# Mutating a minibinder against ComFB

The target was the late competence development protein ComFB from Microcoleaceae.

Target sequence: MLPKLINLTLYLVIKEVDSVLEDCPKQAYQAAFSIQQWRHKLINCVLNQIPNYYTIIKDMKDLPEDPTILYRCPEEQSILKALIYKSMAEVLQQNSESISGDIVQEQSSNNY

Starting binder sequence: MEELIRYFERLLAEHGIDPARLTPEERRQLRRLAEFYLEGKPPVEARLPIPPDRPIPESAFEAQLAQ

Backbone model:
Amino acid sequence: MLPKLINLTLYLVIKEVDSVLEDCPKQAYQAAFSIQQWRHKLINCVLNQIPNYYTIIKDMKDLPEDPTILYRCPEEQSILKALIYKSMAEVLQQNSESISGDIVQEQSSNNY
Amino acid sequence: MEELIRYFERLLAEHGIDPARLTPEERRQLRRLAEFYLEGKPPVEARLPIPPDRPIPESAFEAQLAQ
């Protein structure tokens, strides 16, 4: 098959966003970034502040099941998690009206 | 080898990375990726770093996000 270009940094950021949100004490962040549009905006914000590492694979099964093995040291993980937190605050601040409206719509309707 | 590198450059362009603007070091790393690919080496051991001096649009990674 033809080789594929994979953004390894994106693969890692997805995992870490989910981890940060799971552990996050601020329910407003969890509500906002459970909405796919805003989760994707957050991920894009994070990716554009750090170097993105790309690789070439033959098959998707060549990717590690746990992307956190891609860190070279524990400090990289801590730095990325801090950036995710900072980026959540920035996205909320810059988009507060739209996000608040989307949250209210999700909470007030059982039809989504 | 050069055909493979041209193919990888096309893939980079699809991800919003202009191959004409790669630095000499980035070109060296791209060639290293092609060598690792042909040798069958683990792909996570050769990585091309692209600095954040150019925004990546959401559309460039949406296919990878869907997985």
């Amino acid at each position: 098959m033809l080789p594929k270009l994979i953004n390894l940094t994106l693969y890692l950021v997805i995992k870490e966003v989910d981890s940060v949100l799971e552990d996050c004490p601020k329910q407003a962040y969890q509500a906002a970034f459970s909405i796919q549009q805003w989760r994707h905006k957050l991920i894009n914000c994070v990716l554009n502040q750090i170097p993105n590492y790309y690789t070439i694979i033959k098959d998707m099964k060549d990717l590690p099941e746990d992307p956190t093995i891609l860190y070279r040291c524990p400090e990289e993980q801590s730095i990325l998690k801090a950036l995710i937190y900072k980026s959540m605050a920035e996205v909320l601040q810059q988009n507060s009206e739209s996000i608040s409206g989307d949250i209210v719509q999700e909470q007030s309707s059982n039809n989504y | 080898m050069e055909e493979l590198i041209r193919y990888f450059e096309r893939l980079l362009a699809e991800h919003g990375i202009d191959p004409a603007r790669l630095t000499p070091e980035e070109r060296r790393q791209l060639r290293r990726l092609a060598e690792f690919y042909l040798e069958g080496k683990p792909p996570v051991e050769a990585r091309l770093p692209i600095p954040p001096d150019r925004p990546i649009p959401e559309s460039a990674f949406e296919a990878q996000l869907a997985q």

All structures and outcomes here were computed predictions, with nothing measured in an assay.

## Candidate 1: V44E, R47H, E58V

Versus the starting design, the initial reference, V44E with R47H and E58V was predicted to bind worse. Binder Arg47 had touched target Leu8, Tyr53 and Leu70, hydrogen bonding to the Leu70 backbone; the shorter histidine reached only Tyr53. Binder Glu44 lost valine's contact with target Pro64, and binder Val58 traded a hydrogen bond to target Lys41 for nearby packing. Any of these losses could have mattered.

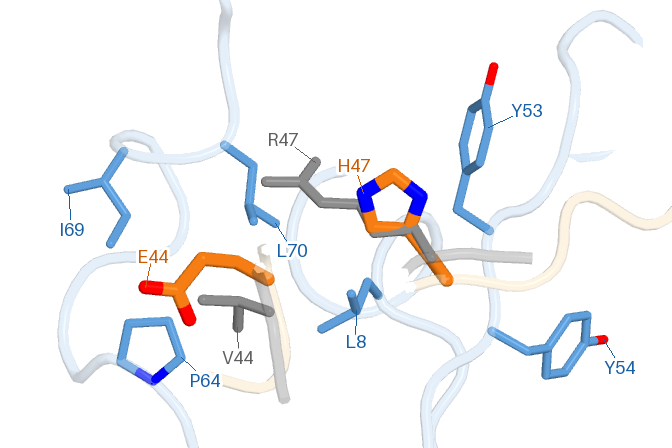
R47H and V44E near target Tyr53, Pro64 and Leu70, with old side chains gray, new ones orange and target residues blue. Throughout, dashed lines are the polar contacts of just the one model drawn; the text counts only contacts that most of the models share.

## Candidate 2: L48V, I50V, L65K

The binder carrying L48V, I50V and L65K underperformed the reference in predicted binding. Binder Leu48 and Ile50 had paired backbones with target Tyr54 and Asn52, while binder Leu65 lay against target Leu10, Ile14 and His40. Lysine may have suited that largely hydrophobic patch poorly, but the candidate could not be placed reliably.

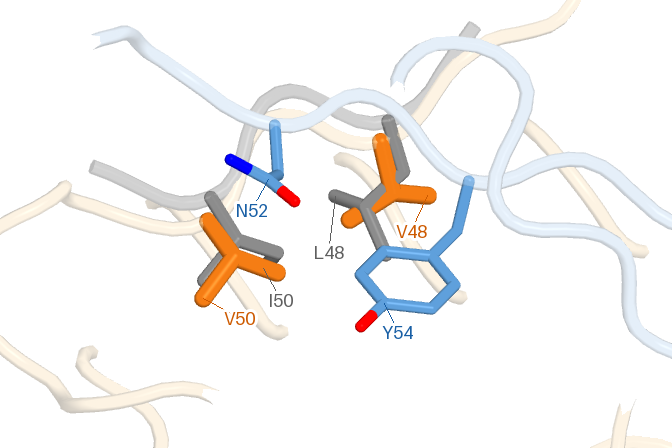
I50V and L48V beside target Asn52 and Tyr54.

## Candidate 3: Y7E, V44E, P49N

With Y7E, V44E and P49N, the modelled interaction was reinforced. Binder Glu7 still touched target Pro3, without tyrosine's hydrogen bond. Binder Glu44 met target Pro64 and Ile69 in place of Pro64 and Leu70, and binder Asn49 stayed against target Tyr53. These contacts did not readily explain the gain. The candidate became the reference.

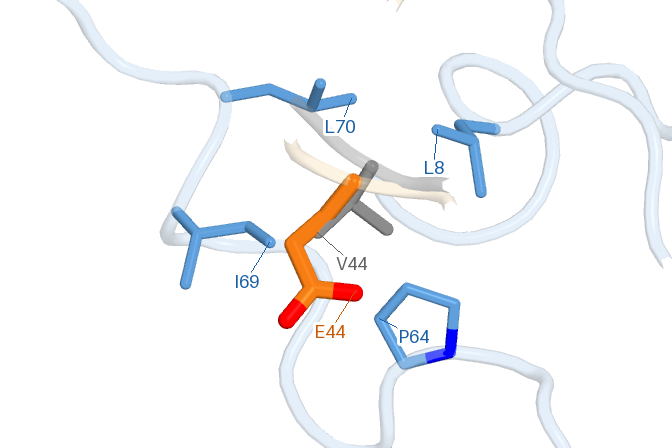
V44E among target Pro64, Ile69 and Leu70.

## Candidate 4: N49P, I56V, F61V

According to the prediction, the N49P, I56V and F61V variant bound worse than the reference. Binder Pro49 and Val56 preserved the existing contacts at their positions. Binder Phe61, however, had spanned target Leu10, His40, Ile43, Asn44 and Leu47, whereas valine reached only Leu10 and Asn44. Losing that packing with no polar bond in exchange may have contributed.

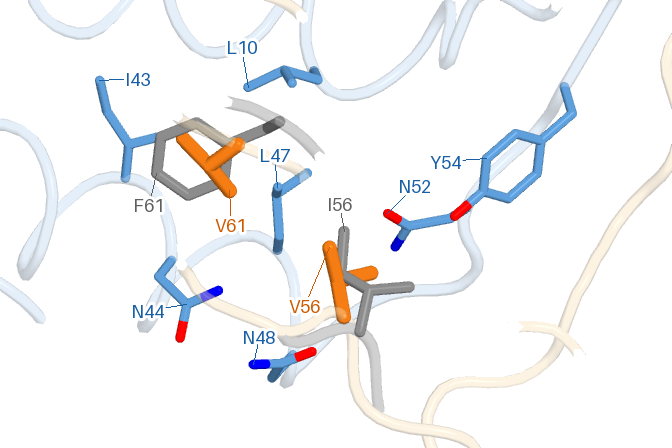
I56V and F61V near target Leu10, Asn44, Leu47 and Asn48.

## Candidate 5: L48F, P55S, F61W

L48F, P55S and F61W were worth a look, because together they impaired predicted binding. Binder Phe48 added packing against target Tyr54, and binder Ser55, like proline, only grazed target Asn48. Binder Trp61 kept phenylalanine's partners and hydrogen bonded to target Asn44. The contacts left the decline unexplained: a fuller interface need not be a better one.

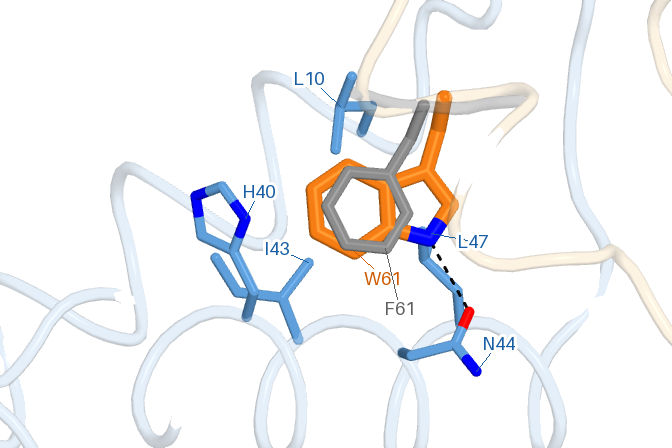
F61W among target Leu10, His40, Ile43, Asn44 and Leu47.

## Candidate 6: E44V, R47L

The E44V and R47L variant was expected to gain affinity, and it became the reference. Binder Val44 retained target Pro64 and Ile69, while binder Leu47 kept target Tyr53 but let go of Leu70. No new contact accounted for the improvement. Removing arginine's charge from a mostly nonpolar neighborhood was one possible benefit, though neither mutation was tested alone.

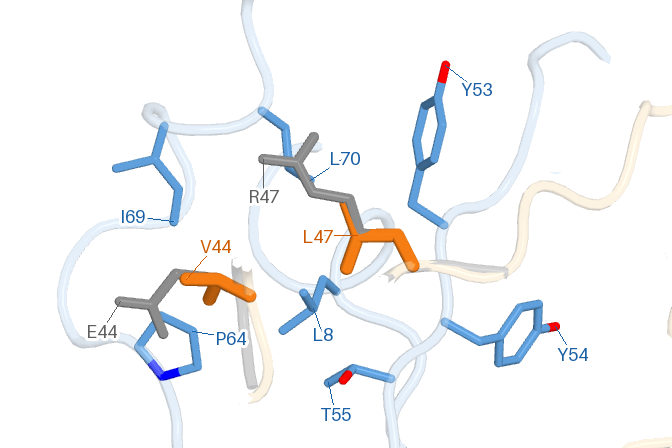
R47L and E44V near target Tyr53, Pro64, Ile69 and Leu70.

## Candidate 7: E58V, Q64P

Versus the reference, E58V with Q64P was predicted to bind far worse. Binder Gln64 had nestled among target Ile6, Asn7, Leu10 and Tyr11, hydrogen bonding to Tyr11 and the Asn7 backbone. Proline, which cannot donate hydrogen bonds and tends to disrupt helices, made no lasting contact. Binder Val58 only brushed the target, and binder Phe61 lost target Asn44 and Leu47, suggesting that the binder's third helix had loosened.

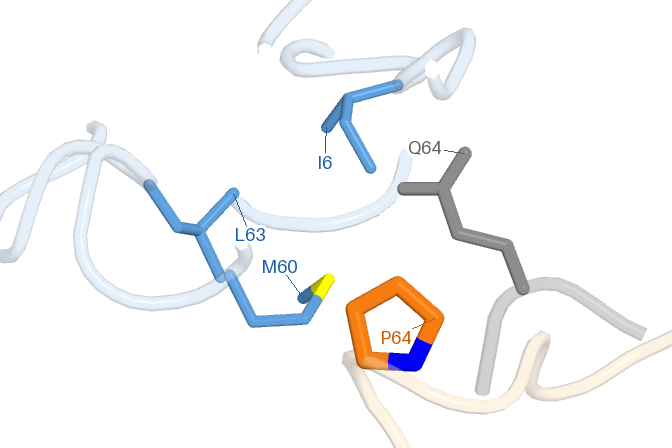
Q64P with target Ile6, Met60 and Leu63, the old binder laid onto the new pose.

## Candidate 8: F8M, H15N

Carrying F8M and H15N, the binder fell short of the reference in modelled binding. Binder Phe8 had bridged target Pro3 and Ile56, but methionine touched only Ile56. Binder Asn15 remained against target Leu5 without histidine's hydrogen bond to its backbone. The original rings may have fitted this surface more closely.

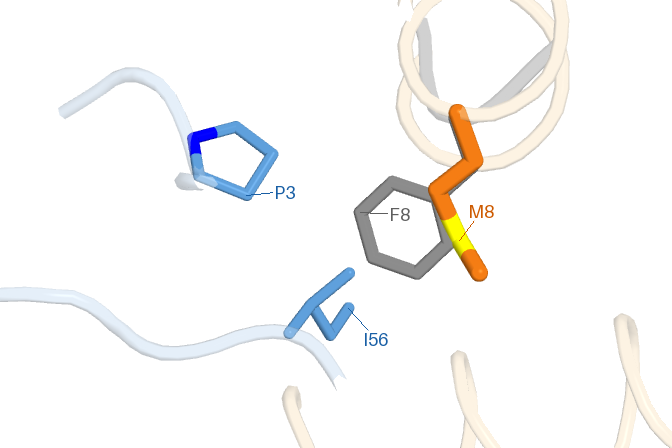
F8M beside target Pro3 and Ile56.

## Candidate 9: L47A, L48I

With L47A and L48I, the predicted interaction was undermined. Binder Ala47 still touched target Tyr53, and binder Ile48 still paired with the backbone of target Tyr54. The losses lay elsewhere, at target Leu5 and Ile69, hinting at a shift in seating that the local contacts did not explain.

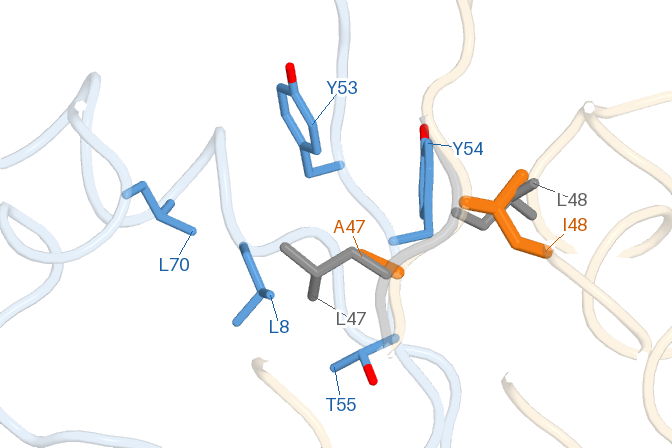
L47A and L48I near target Tyr53, Tyr54 and Thr55.

## Candidate 10: I17D, F61S

According to the prediction, the I17D and F61S variant bound far worse than the reference. Binder Ile17 had rested on target Tyr54, and binder Phe61 on target Leu10, Asn44 and Leu47. Small polar replacements plausibly weakened both hydrophobic contacts, although no dependable arrangement of the complex emerged to confirm this.

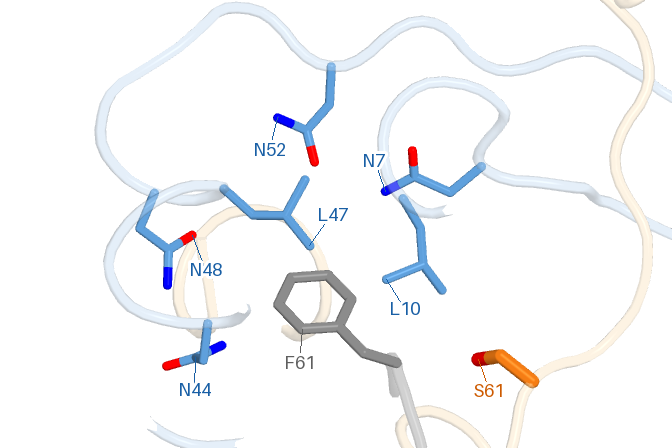
F61S near target Leu10, Asn44 and Leu47, the variant laid onto the earlier design's pose.

## Candidate 11: I50T, Q64E

I50T and Q64E merited attention, because they sharply impaired predicted binding. Binder Thr50 kept its strand pairing and added a hydrogen bond to the backbone of target Asn52. Binder Glu64 retained only target Leu10. Glutamate resembles glutamine in shape but lacks its amide donor, which could explain the lost hydrogen bond to the backbone of target Asn7.

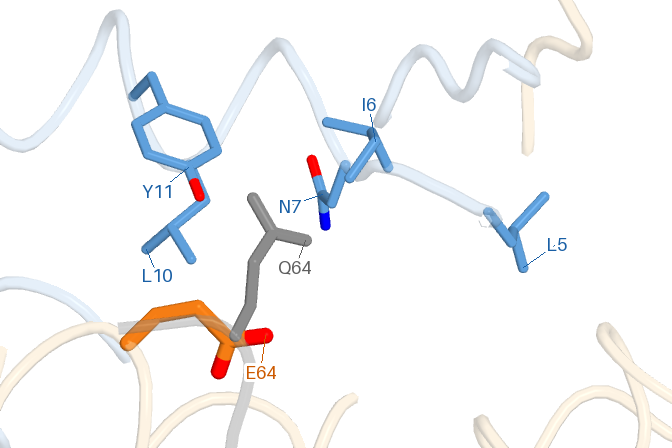
Q64E among target Ile6, Asn7, Leu10 and Tyr11.

## Candidate 12: V44E, F61T

The V44E and F61T variant was predicted to gain affinity, and it replaced the reference. Binder Glu44 touched the same residues as valine. Binder Thr61 gave up target Leu10 and Leu47 but hydrogen bonded to target Asn44, while binder Glu58 formed a salt bridge with target Lys41. These polar links may have outweighed the lost packing, though the credit belonged to the mutations jointly.

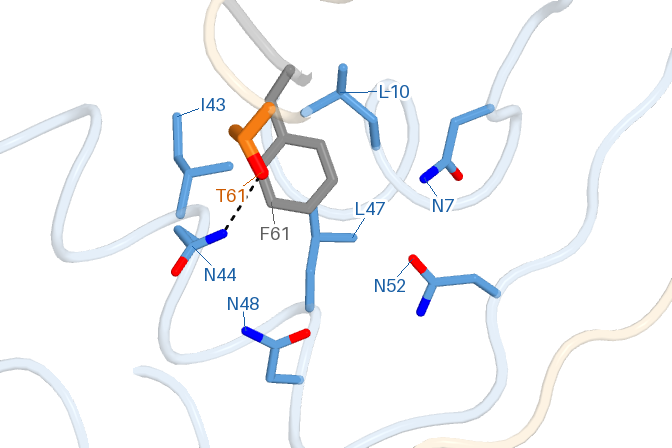
F61T near target Leu10, Asn44 and Leu47.

## Candidate 13: L11I, P57A

Against the reference, L11I with P57A was computed to bind far worse. Binder Ile11 kept target Pro3 and added Leu5, and binder Ala57, like proline, scarcely reached target Asn44. Neither explained so large a drop. Elsewhere, binder Tyr37 and Gln64 lost hydrogen bonds to target Lys58 and Leu5, perhaps because a beta-branched residue in the helix or a more flexible loop altered the fit.

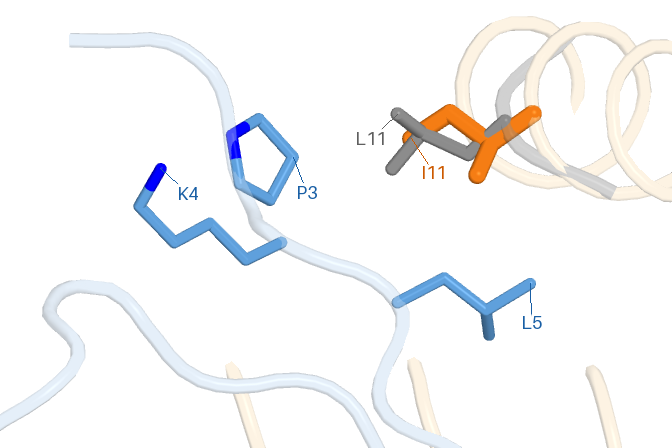
L11I beside target Pro3, Lys4 and Leu5.

## Candidate 14: Y37W, Q67R

The binder bearing Y37W and Q67R greatly underperformed the reference in predicted binding. Binder Trp37 preserved tyrosine's packing but lost its backbone hydrogen bond to target Lys58, possibly because the larger ring displaced the main chain. Binder Arg67 gave up glutamine's hydrogen bond to the backbone of target Leu5 and merely skimmed target Ile6 and Met60.

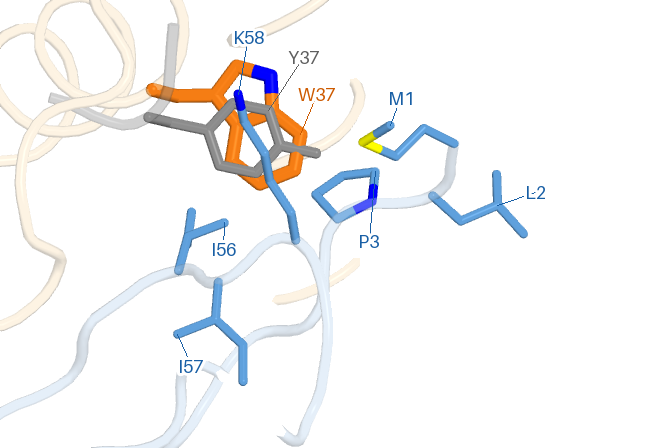
Y37W among target Pro3, Ile56, Ile57 and Lys58.

## Candidate 15: E44V, N49P

Owing to E44V and N49P, the modelled interaction was weakened. Both positions kept their partners, so the direct contacts offered no explanation. Binder Tyr37 and Pro43 did lose target Ile57 and Pro64, respectively. Restoring binder Pro49 had also accompanied a decline in candidate 4, which tentatively argued against proline in this strand.

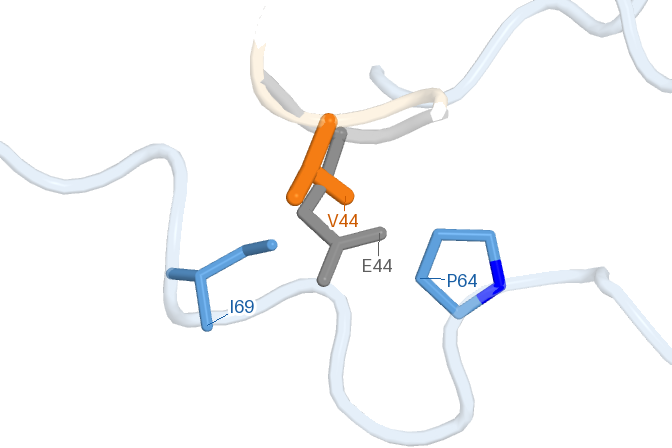
E44V beside target Pro64 and Ile69.

## Candidate 16: L12V, G40Y

In the prediction, the L12V and G40Y variant bound far worse than the reference. Binder Leu12 had leaned on target Leu5, while binder Gly40 hardly touched target Lys58. Valine might have lacked the reach, or tyrosine might have strained the loop, but the candidate's placement was too uncertain to tell.

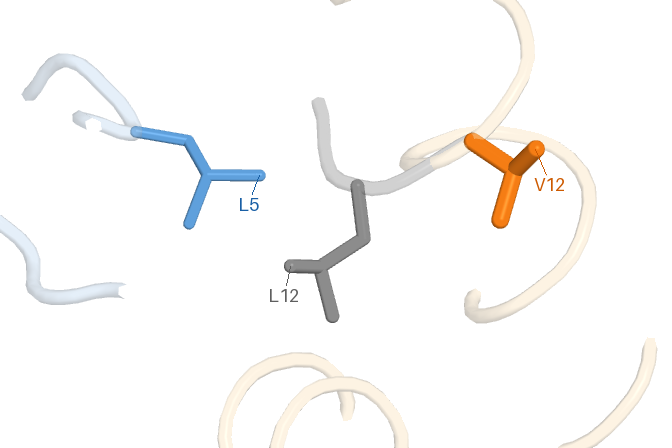
L12V beside target Leu5.

## Candidate 17: A46V, Q64E

A46V and Q64E deserved a look, because they severely impaired computed binding. Binder Val46 lost alanine's backbone hydrogen bond to target Thr55, perhaps through crowding. Binder Glu64 kept a bond to the backbone of target Asn7 this time, but lost the one to target Leu5, along with packing against Ile6. Glutamate again reproduced only part of glutamine's network.

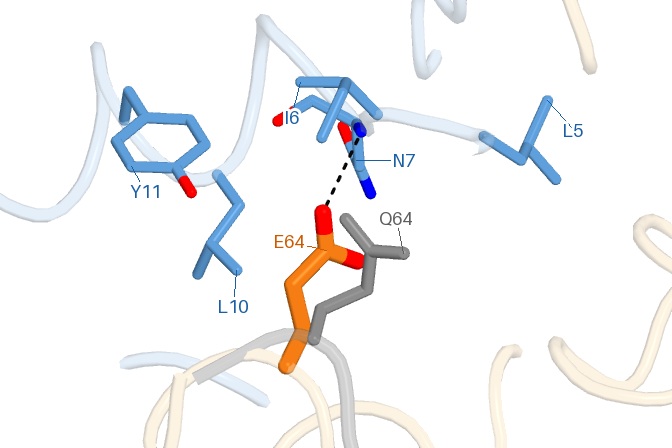
Q64E among target Leu5, Ile6, Asn7 and Leu10.

## Candidate 18: P43S, T61F, Q64A

The P43S, T61F and Q64A variant was expected to lose a great deal of affinity. Binder Ser43 held target Thr55 but lacked the proline ring's contacts with target Ile57 and Pro64. Binder Phe61 packed more broadly, at the expense of the hydrogen bond to target Asn44, and the salt bridge to target Lys41 vanished. Binder Ala64 touched only target Leu10. The added aromatic surface apparently could not compensate.

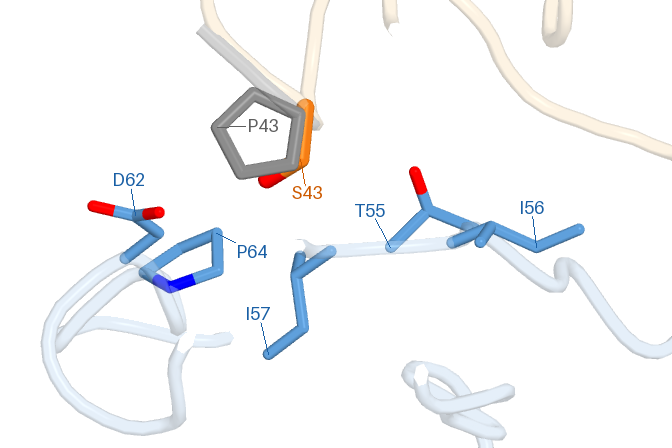
P43S near target Thr55, Ile57 and Pro64.

## Candidate 19: F8A, P52L

Versus the reference, F8A with P52L was predicted to bind far worse. Binder Ala8 lost phenylalanine's hold on target Pro3 and Ile56, although binder Leu4 picked up both. Binder Leu52 kept target Gln49 and Ile50 and added Pro51. Losing the aromatic ring was a plausible cause, consistent with candidate 8, but a less rigid loop could also have contributed.

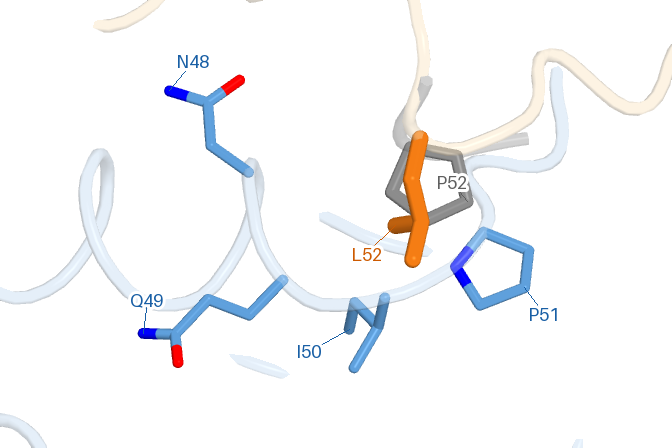
P52L beside target Gln49, Ile50 and Pro51.

## The final design: Y7E, V44E, R47L, P49N, F61T

Candidate 12 was the best overall, with a confidently modelled interface and far better predicted binding than the start.

Final binder sequence: MEELIREFERLLAEHGIDPARLTPEERRQLRRLAEFYLEGKPPEEALLNIPPDRPIPESATEAQLAQ

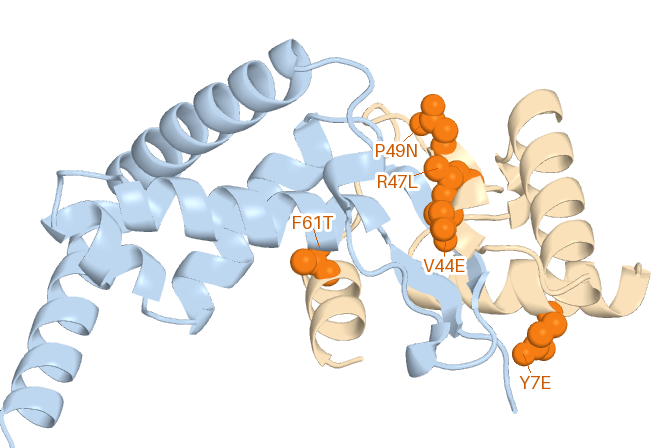
The final complex, with the target pale blue, the binder pale orange and side chains that differ from the start as orange spheres.

## What this target wants from a binder

Because mutations always came in groups, these preferences were inferences. The predictions favored a backbone anchor, with binder Leu48 and Ile50 pairing with target Tyr54 and Asn52, and binder Pro43 and Ala46 bonding to target Thr55. Beside it, binder Leu47 and Asn49 offered uncharged side chains to target Tyr53.

Around target Pro3, Leu5, Tyr54 and Ile56, they favored aromatic binder residues at 8 and 37, histidine at 15, and sizable aliphatic ones at 11, 12 and 17. On the binder's third helix, they favored well-placed polar groups: Glu58 facing target Lys41, Thr61 facing target Asn44, and the Gln64 amide against the backbone of target Leu5 and Asn7. Binder Leu65 covered the neighboring hydrophobic patch. Binder position 44 showed no consistent preference between valine and glutamate.

The clearest change to avoid was replacing binder Gln64, which always accompanied a large predicted loss. The predictions also disfavored candidates that shrank binder Phe8 or Leu12, enlarged binder Tyr37 or Ala46, replaced binder Leu48, or put charge at binder positions 17 and 65.